The target is a DUF6935 domain-containing protein from Cytophagales.

Target sequence: MKHLIWCLACVCFLGACQNLDNLLNENVPLGDPITATSGTDTTGNTTTYFVELNRLPLHIQRFQEVQQSVATTPQGGAAMFIMALNVYQQYNREGVKALVTSATGPALKSDSGDESYNGFALLSQEMSLIKVQLQDHPELTKAYYKGATPTNGYQPSTPFRLEFTNLQDVTGTNRKKLFVITAGAASPRPITVAPEGNIWKVTEYSSVLVGVQ

Starting binder sequence: SEEKELAKFMIEKIALDFGPPMAELLKGLGRGEDPEEIIKRVKEKYPDSPTLKDVVAFFKEDLPFLQRLFKKINE

The two are predicted to dock like this:
Amino acid sequence: MKHLIWCLACVCFLGACQNLDNLLNENVPLGDPITATSGTDTTGNTTTYFVELNRLPLHIQRFQEVQQSVATTPQGGAAMFIMALNVYQQYNREGVKALVTSATGPALKSDSGDESYNGFALLSQEMSLIKVQLQDHPELTKAYYKGATPTNGYQPSTPFRLEFTNLQDVTGTNRKKLFVITAGAASPRPITVAPEGNIWKVTEYSSVLVGVQ
Amino acid sequence: SEEKELAKFMIEKIALDFGPPMAELLKGLGRGEDPEEIIKRVKEKYPDSPTLKDVVAFFKEDLPFLQRLFKKINE
């Protein structure tokens, strides 16, 4: 009787401890090094600002390396936010780190709670919007990548590519606005970026999250 | 309700993110004006806006979504 009760309690306790550890700790793979570039293509009268990657970052270390590589440009800053949505969809805690790392200025608040990183969090209504929209529209994390269409189940081409158009100065500020385009899943969406040192980061992005069919 | 407040937030952010021509389109839609008449008026008011084409494209493509947001706001 004592051995049976002890064995059952031990097995249940060990299983519960392992499940609890998995719940509290994300096992985010570091992944291989990522080759990422940003640049500009001009075809006819159209200028396209782009970011291209051989892999999408998941671990915050790879995310930050990609950021240092491409976010010296406005389109690179905007692209990091879109990549952060993919991290958040797969790894909630790692995704918070990526989202905060991609944002600056009015897009951040001081915070030390569960959805903060390095003393900052996204604004509460923006974080709520991200959660609701990614749950209701899981395709959002892929819809903006070149090759991703409703017909092919939002499967991006490789290498991964984000394209932006219509880069504008925001009058009276150091901010820029550009429009991320799709292969047909949605009309272009504006993203506003500002420099933080040599790195561009998002200040306004909510339109990326809405209306995608 | 949380759904009503979220719809209000979405409308506000769309207006801010796209800029003044979009804000005008959304005001007209919220008043119940005919979408084609709002578009015509906004094109006349902002003929040199560098974002006008993108704004009009979004408004046309996502009109049912925008109408659902206003319906929810007005519940």

All structures and binding outcomes described here were predicted by computation, and none was measured in an experiment.

The first design combined P50S and F65M and was a poorer predicted binder than the start. The binder's loop residue P50 had rested against target Q168 and made a backbone hydrogen bond to N166, while binder F65, in helix 4, had covered target V210 and G211. Both replacements only grazed the target, so either could have caused the decline.

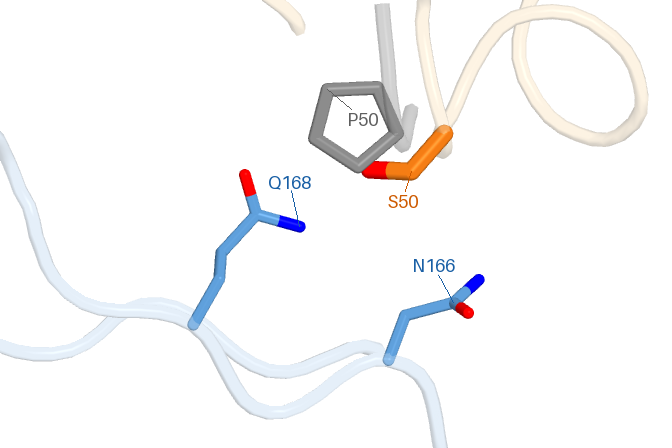
P50S is shown with the old side chain in gray, the new one in orange, and target N166 and Q168 in blue. The close-ups each come from a single predicted structure, whose polar contacts are dashed; the description keeps to bonds found in a majority of the models.

With M10F, in helix 1, predicted affinity increased. Phenylalanine kept methionine's contacts with target L129, Q133 and V210 and also reached L209, suggesting that the ring filled this largely hydrophobic patch more fully. Although binder D54 lost its hydrogen bond to target N166, this design became the running best.

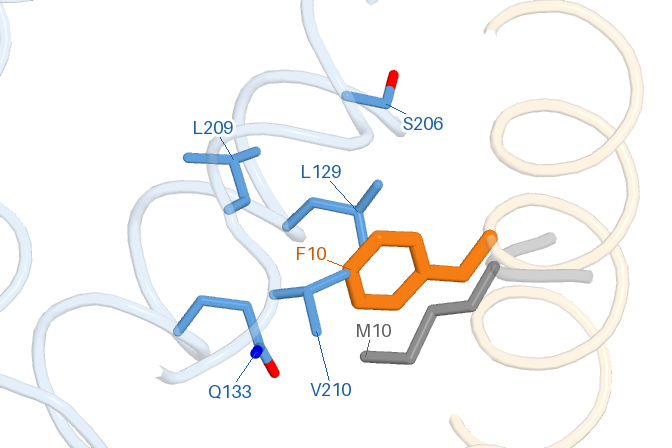
M10F is shown among target L129, Q133, S206, L209 and V210.

Pairing F10L with F58K was strongly disfavored by the calculation, which found no reliable binding pose. The changes removed the newly gained ring and another in helix 4 that had lain against target R189 and V210. Lysine may have been repelled by that arginine, but its effect could not be separated from leucine's.

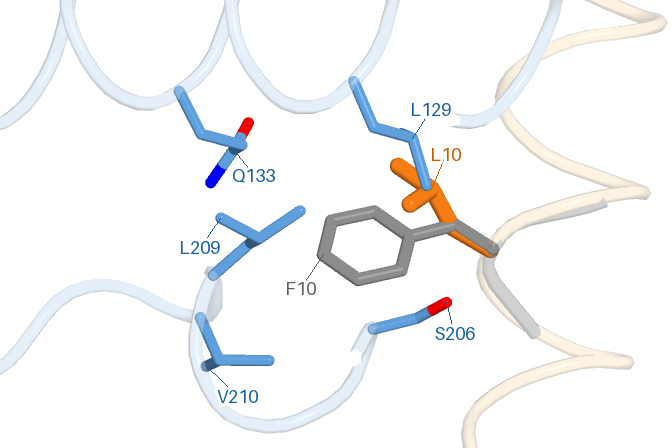
F10L is overlaid on the earlier design's pose, beside target L129, Q133, L209 and V210.

F65R made a far poorer predicted binder, for which no dependable complex emerged. Binder F65 had leaned on target V210, and a charged arginine was probably ill suited to that nonpolar surface.

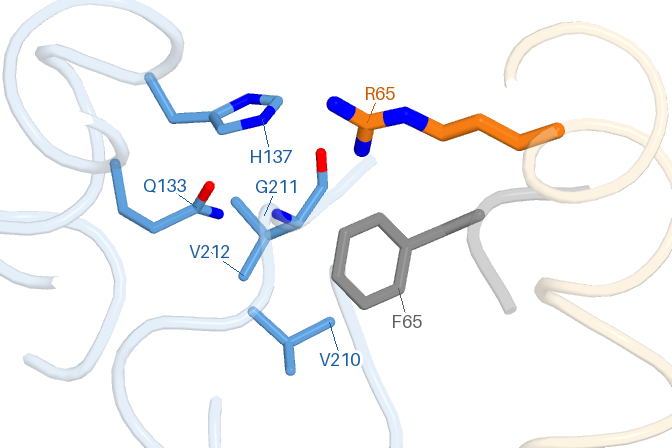
F65R is overlaid on the earlier design's pose, near target Q133, H137, V210, G211 and V212.

The design carrying F58W was predicted to bind more weakly than the running best. Tryptophan still met target V210 but touched S187 in place of R189, and binder I14 lost its packing against target V210. The larger ring seemed to fit differently and disturb its neighbors.

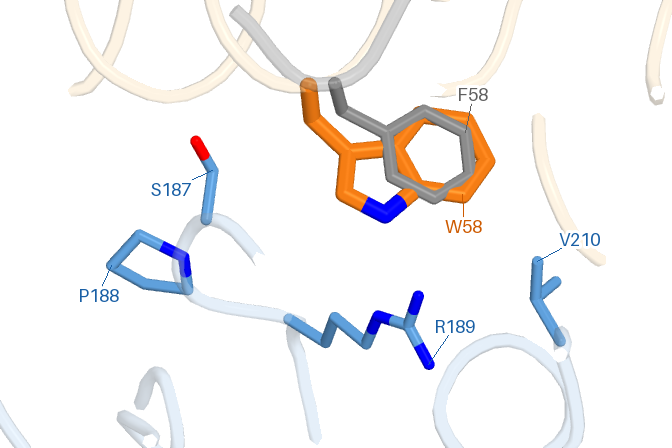
F58W is shown with target S187, P188, R189 and V210.

F9Y, in helix 1, left predicted affinity about the same and was not kept. Tyrosine preserved the ring's contacts with target Q125, E126 and L129 and added a hydrogen bond to E126. Such a bond may only repay the cost of taking both polar groups away from water.

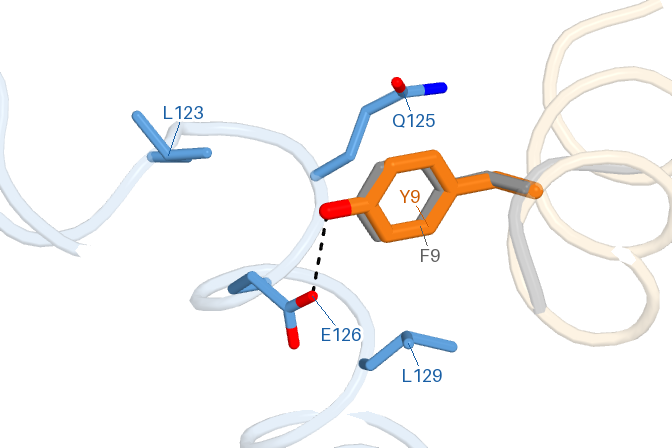
F9Y is shown beside target L123, Q125, E126 and L129.

With I14Y, also in helix 1, the binder was predicted to bind far more weakly, and its position on the target became uncertain. Isoleucine had sat against target V210. The bulkier tyrosine may not have fitted there, though no trustworthy structure was available to show a clash.

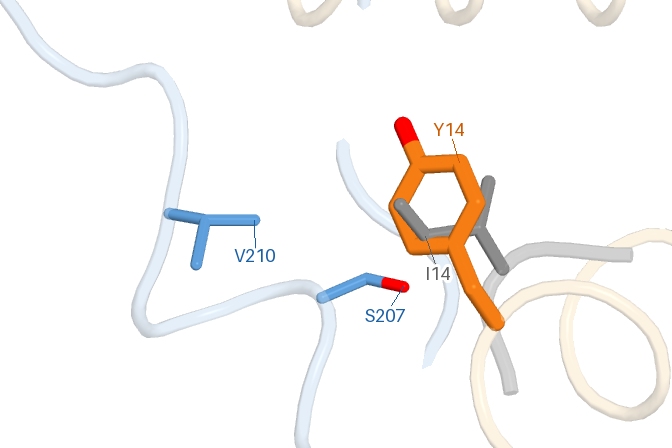
I14Y is shown with target S207 and V210.

F18I brought a large decrease in predicted affinity and gave no convincing complex. Binder F18, farther along helix 1, had lain against target F179 and P190. Aromatic rings pack well against both phenylalanine and proline, and the smaller, branched isoleucine probably could not replace that broad face despite being hydrophobic.

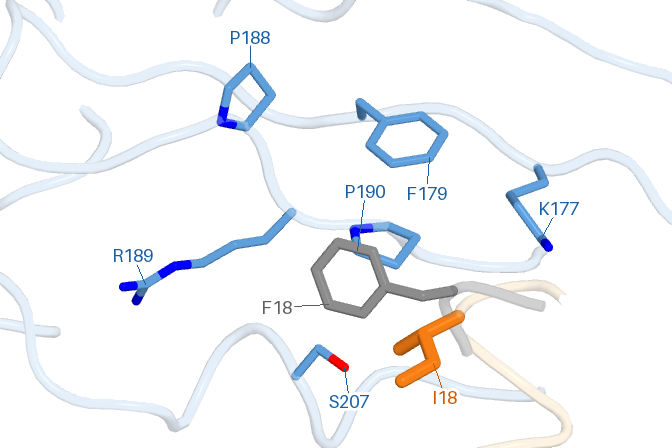
F18I is overlaid on the earlier design's pose, among target K177, F179, P188, R189, P190 and S207.

Together, D54E and V55S in helix 4 gave a better predicted binder. D54 had rested on target P188, whereas the longer glutamate hydrogen-bonded to target N166 and lay against both N166 and F179. Binder P50 and E61 also gained contacts with target Q168 and A186, respectively. Neither valine nor serine at position 55 touched the target consistently, so the added reach at 54 was a plausible explanation, though neither change was tested alone. Both joined M10F in the running best.

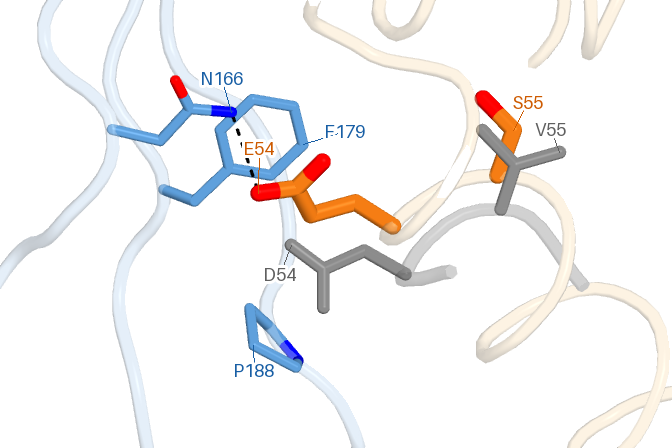
D54E and V55S are shown with target N166, F179 and P188.

After I14S, predicted affinity decreased sharply. In the running best, isoleucine had only brushed target S207 and V210, and serine still brushed S207. Yet binder L6, F9 and F10 all lost their packing against target L129, suggesting that a side chain with little direct contact can help seat the rest of its helix.

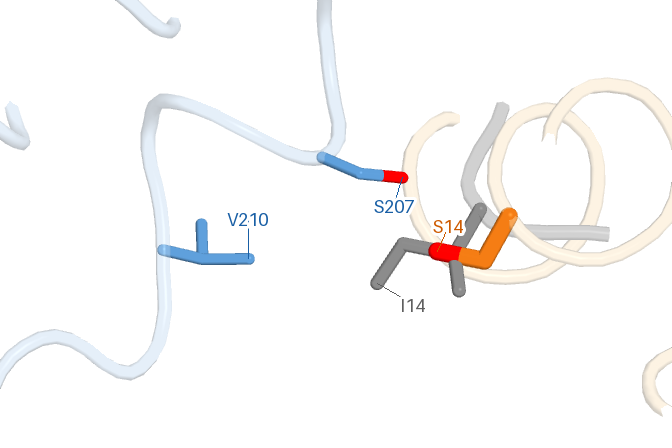
I14S is shown next to target S207 and V210.

A design with E5I and F58L was predicted to bind much more weakly and could not be placed on the target with confidence. E5, in helix 1, had scarcely reached target Q125, whereas binder F58 had spanned target R189 and V210. Losing the ring was the likelier cause, although the pairing left that unproven.

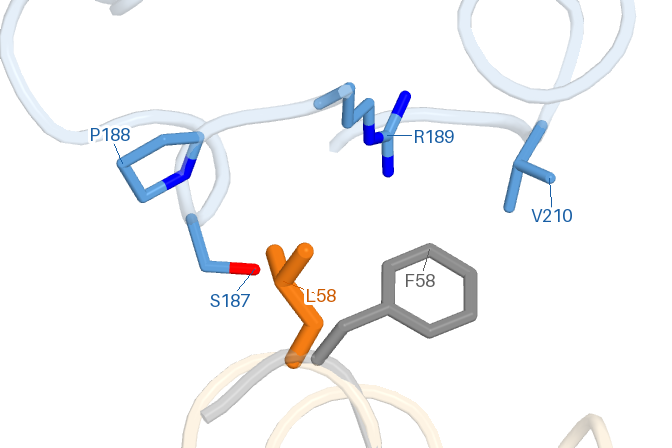
F58L is overlaid on the earlier design's pose, beside target S187, P188, R189 and V210.

F9Y was tried again, now alongside E54 and S55, and was neither favored nor disfavored by the calculation. As before, tyrosine kept the contacts with target Q125, E126 and L129 and hydrogen-bonded to E126. The extra bond brought no evident benefit, and F9 stayed.

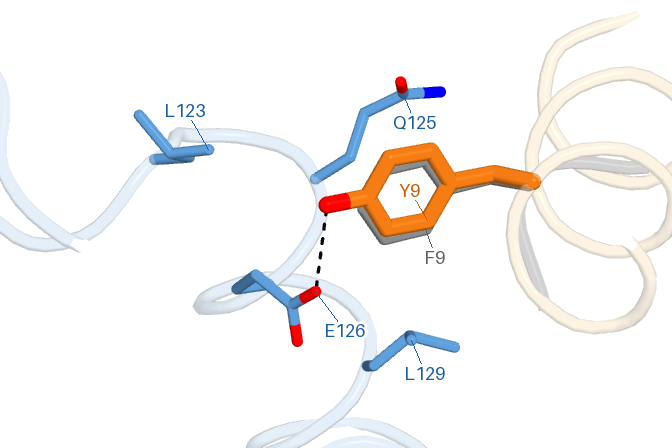
F9Y is shown with target L123, Q125, E126 and L129.

D17E, in helix 1, made a comparable predicted binder. Aspartate had hydrogen-bonded to the backbone of target S206 and S207 and to the S207 side chain. Glutamate kept those bonds and added others to Y205 and S206, but its negative charge now lay near target E126 as well as E204. Repulsion may have offset the new bonds, and the change was not carried forward.

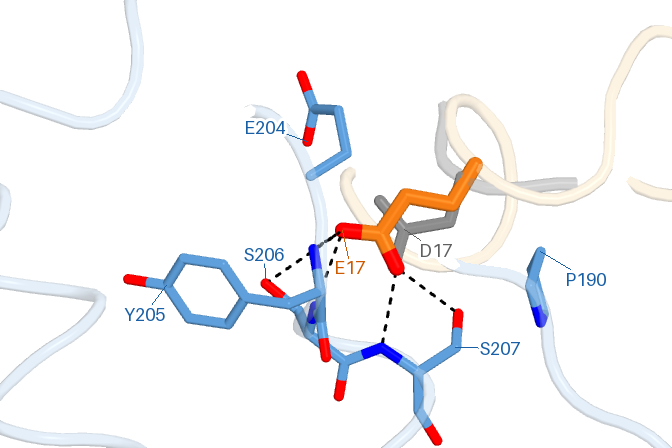
D17E is shown among target P190, E204, Y205, S206 and S207.

With I14L, predicted affinity held roughly steady. Leucine settled against target S207, while binder D17 and F58 lost their packing against target S207 and R189, respectively. Unlike tyrosine or serine, it preserved isoleucine's size and nonpolar character, which probably explained why it was tolerated. The running best retained I14.

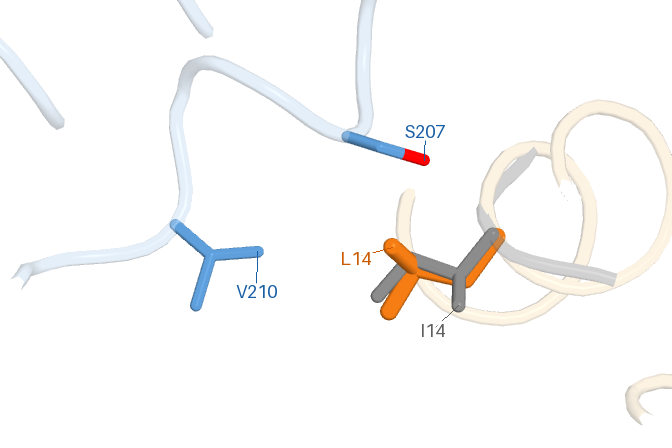
I14L is shown beside target S207 and V210.

The combination of F9R and F65Y was a much poorer predicted binder. Arginine only skimmed target Q125, giving up the ring's packing across Q125, E126 and L129, and formed no salt bridge with E126. Tyrosine at 65 kept target V210 and added G211, while binder L6, L16 and E61 each lost a contact. The contacts pointed toward position 9 as the main cause, but F65Y was not tested separately.

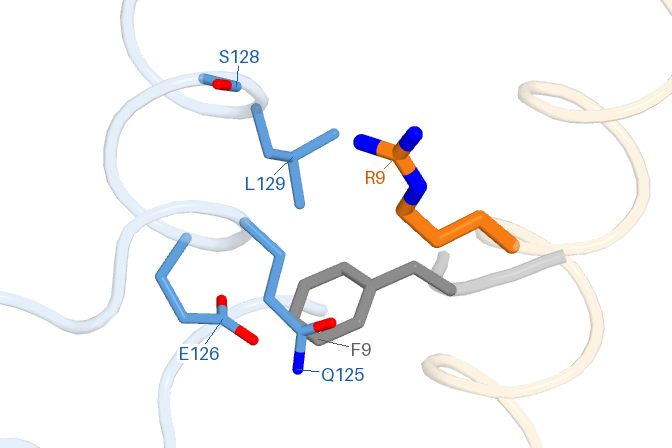
F9R is shown with target Q125, E126, S128 and L129.

F9K with T51N was strongly disfavored by the calculation. Lysine touched and hydrogen-bonded to target Q125 but no longer covered E126 or L129. In the binder's loop, asparagine exchanged threonine's packing against target K177 and F179 for a hydrogen bond to Q168. The new polar bonds apparently did not repay the lost packing, although the share of each change was unknown.

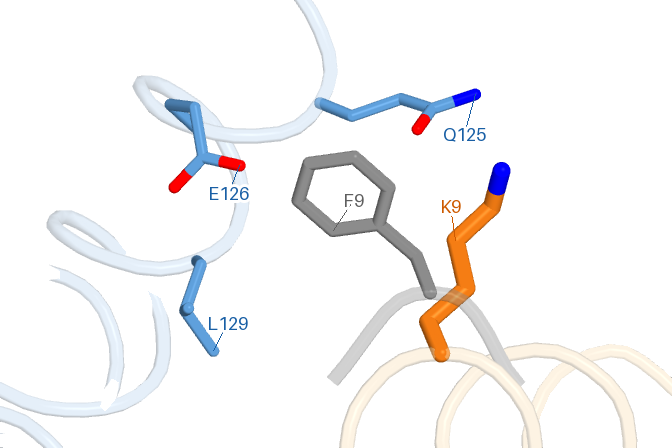
F9K is shown beside target Q125, E126 and L129.

The best design overall carried M10F, D54E and V55S. It was predicted to bind far more tightly than the start, with a confidently modelled interface.

Final binder sequence: SEEKELAKFFIEKIALDFGPPMAELLKGLGRGEDPEEIIKRVKEKYPDSPTLKESVAFFKEDLPFLQRLFKKINE

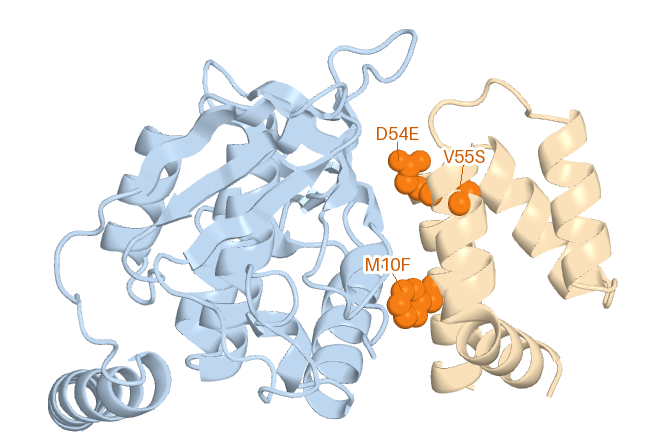
The final complex is shown with the target in pale blue, the binder in pale orange, and the side chains changed by M10F, D54E and V55S as orange spheres.

Against this target, the predictions favored an interface built on aromatic packing from binder helices 1 and 4. F9 lay across target Q125, E126 and L129, F10 filled the patch around target L129, L209 and V210, and F18 met target F179 and P190. Binder F58 and F65 converged on target V210. Phenylalanine suited all five positions, with tyrosine about as good at 9, while position 14 did best with a medium-sized nonpolar side chain, isoleucine or leucine.

Around this core, the favored design kept binder P50 and T51 against the target, hydrogen bonds from an acidic residue at 17 to target S206 and S207, and a glutamate at 54, introduced together with S55, that reached target N166. Salt bridges from binder K13 to target E126 and E204, and from binder D62 to target R189, were present but never tested. The calculations disfavored tyrosine or serine at 14, isoleucine at 18, tryptophan at 58, and every design that swapped an interface ring for a charged or aliphatic side chain. Extra hydrogen bonds alone were not enough to increase predicted affinity.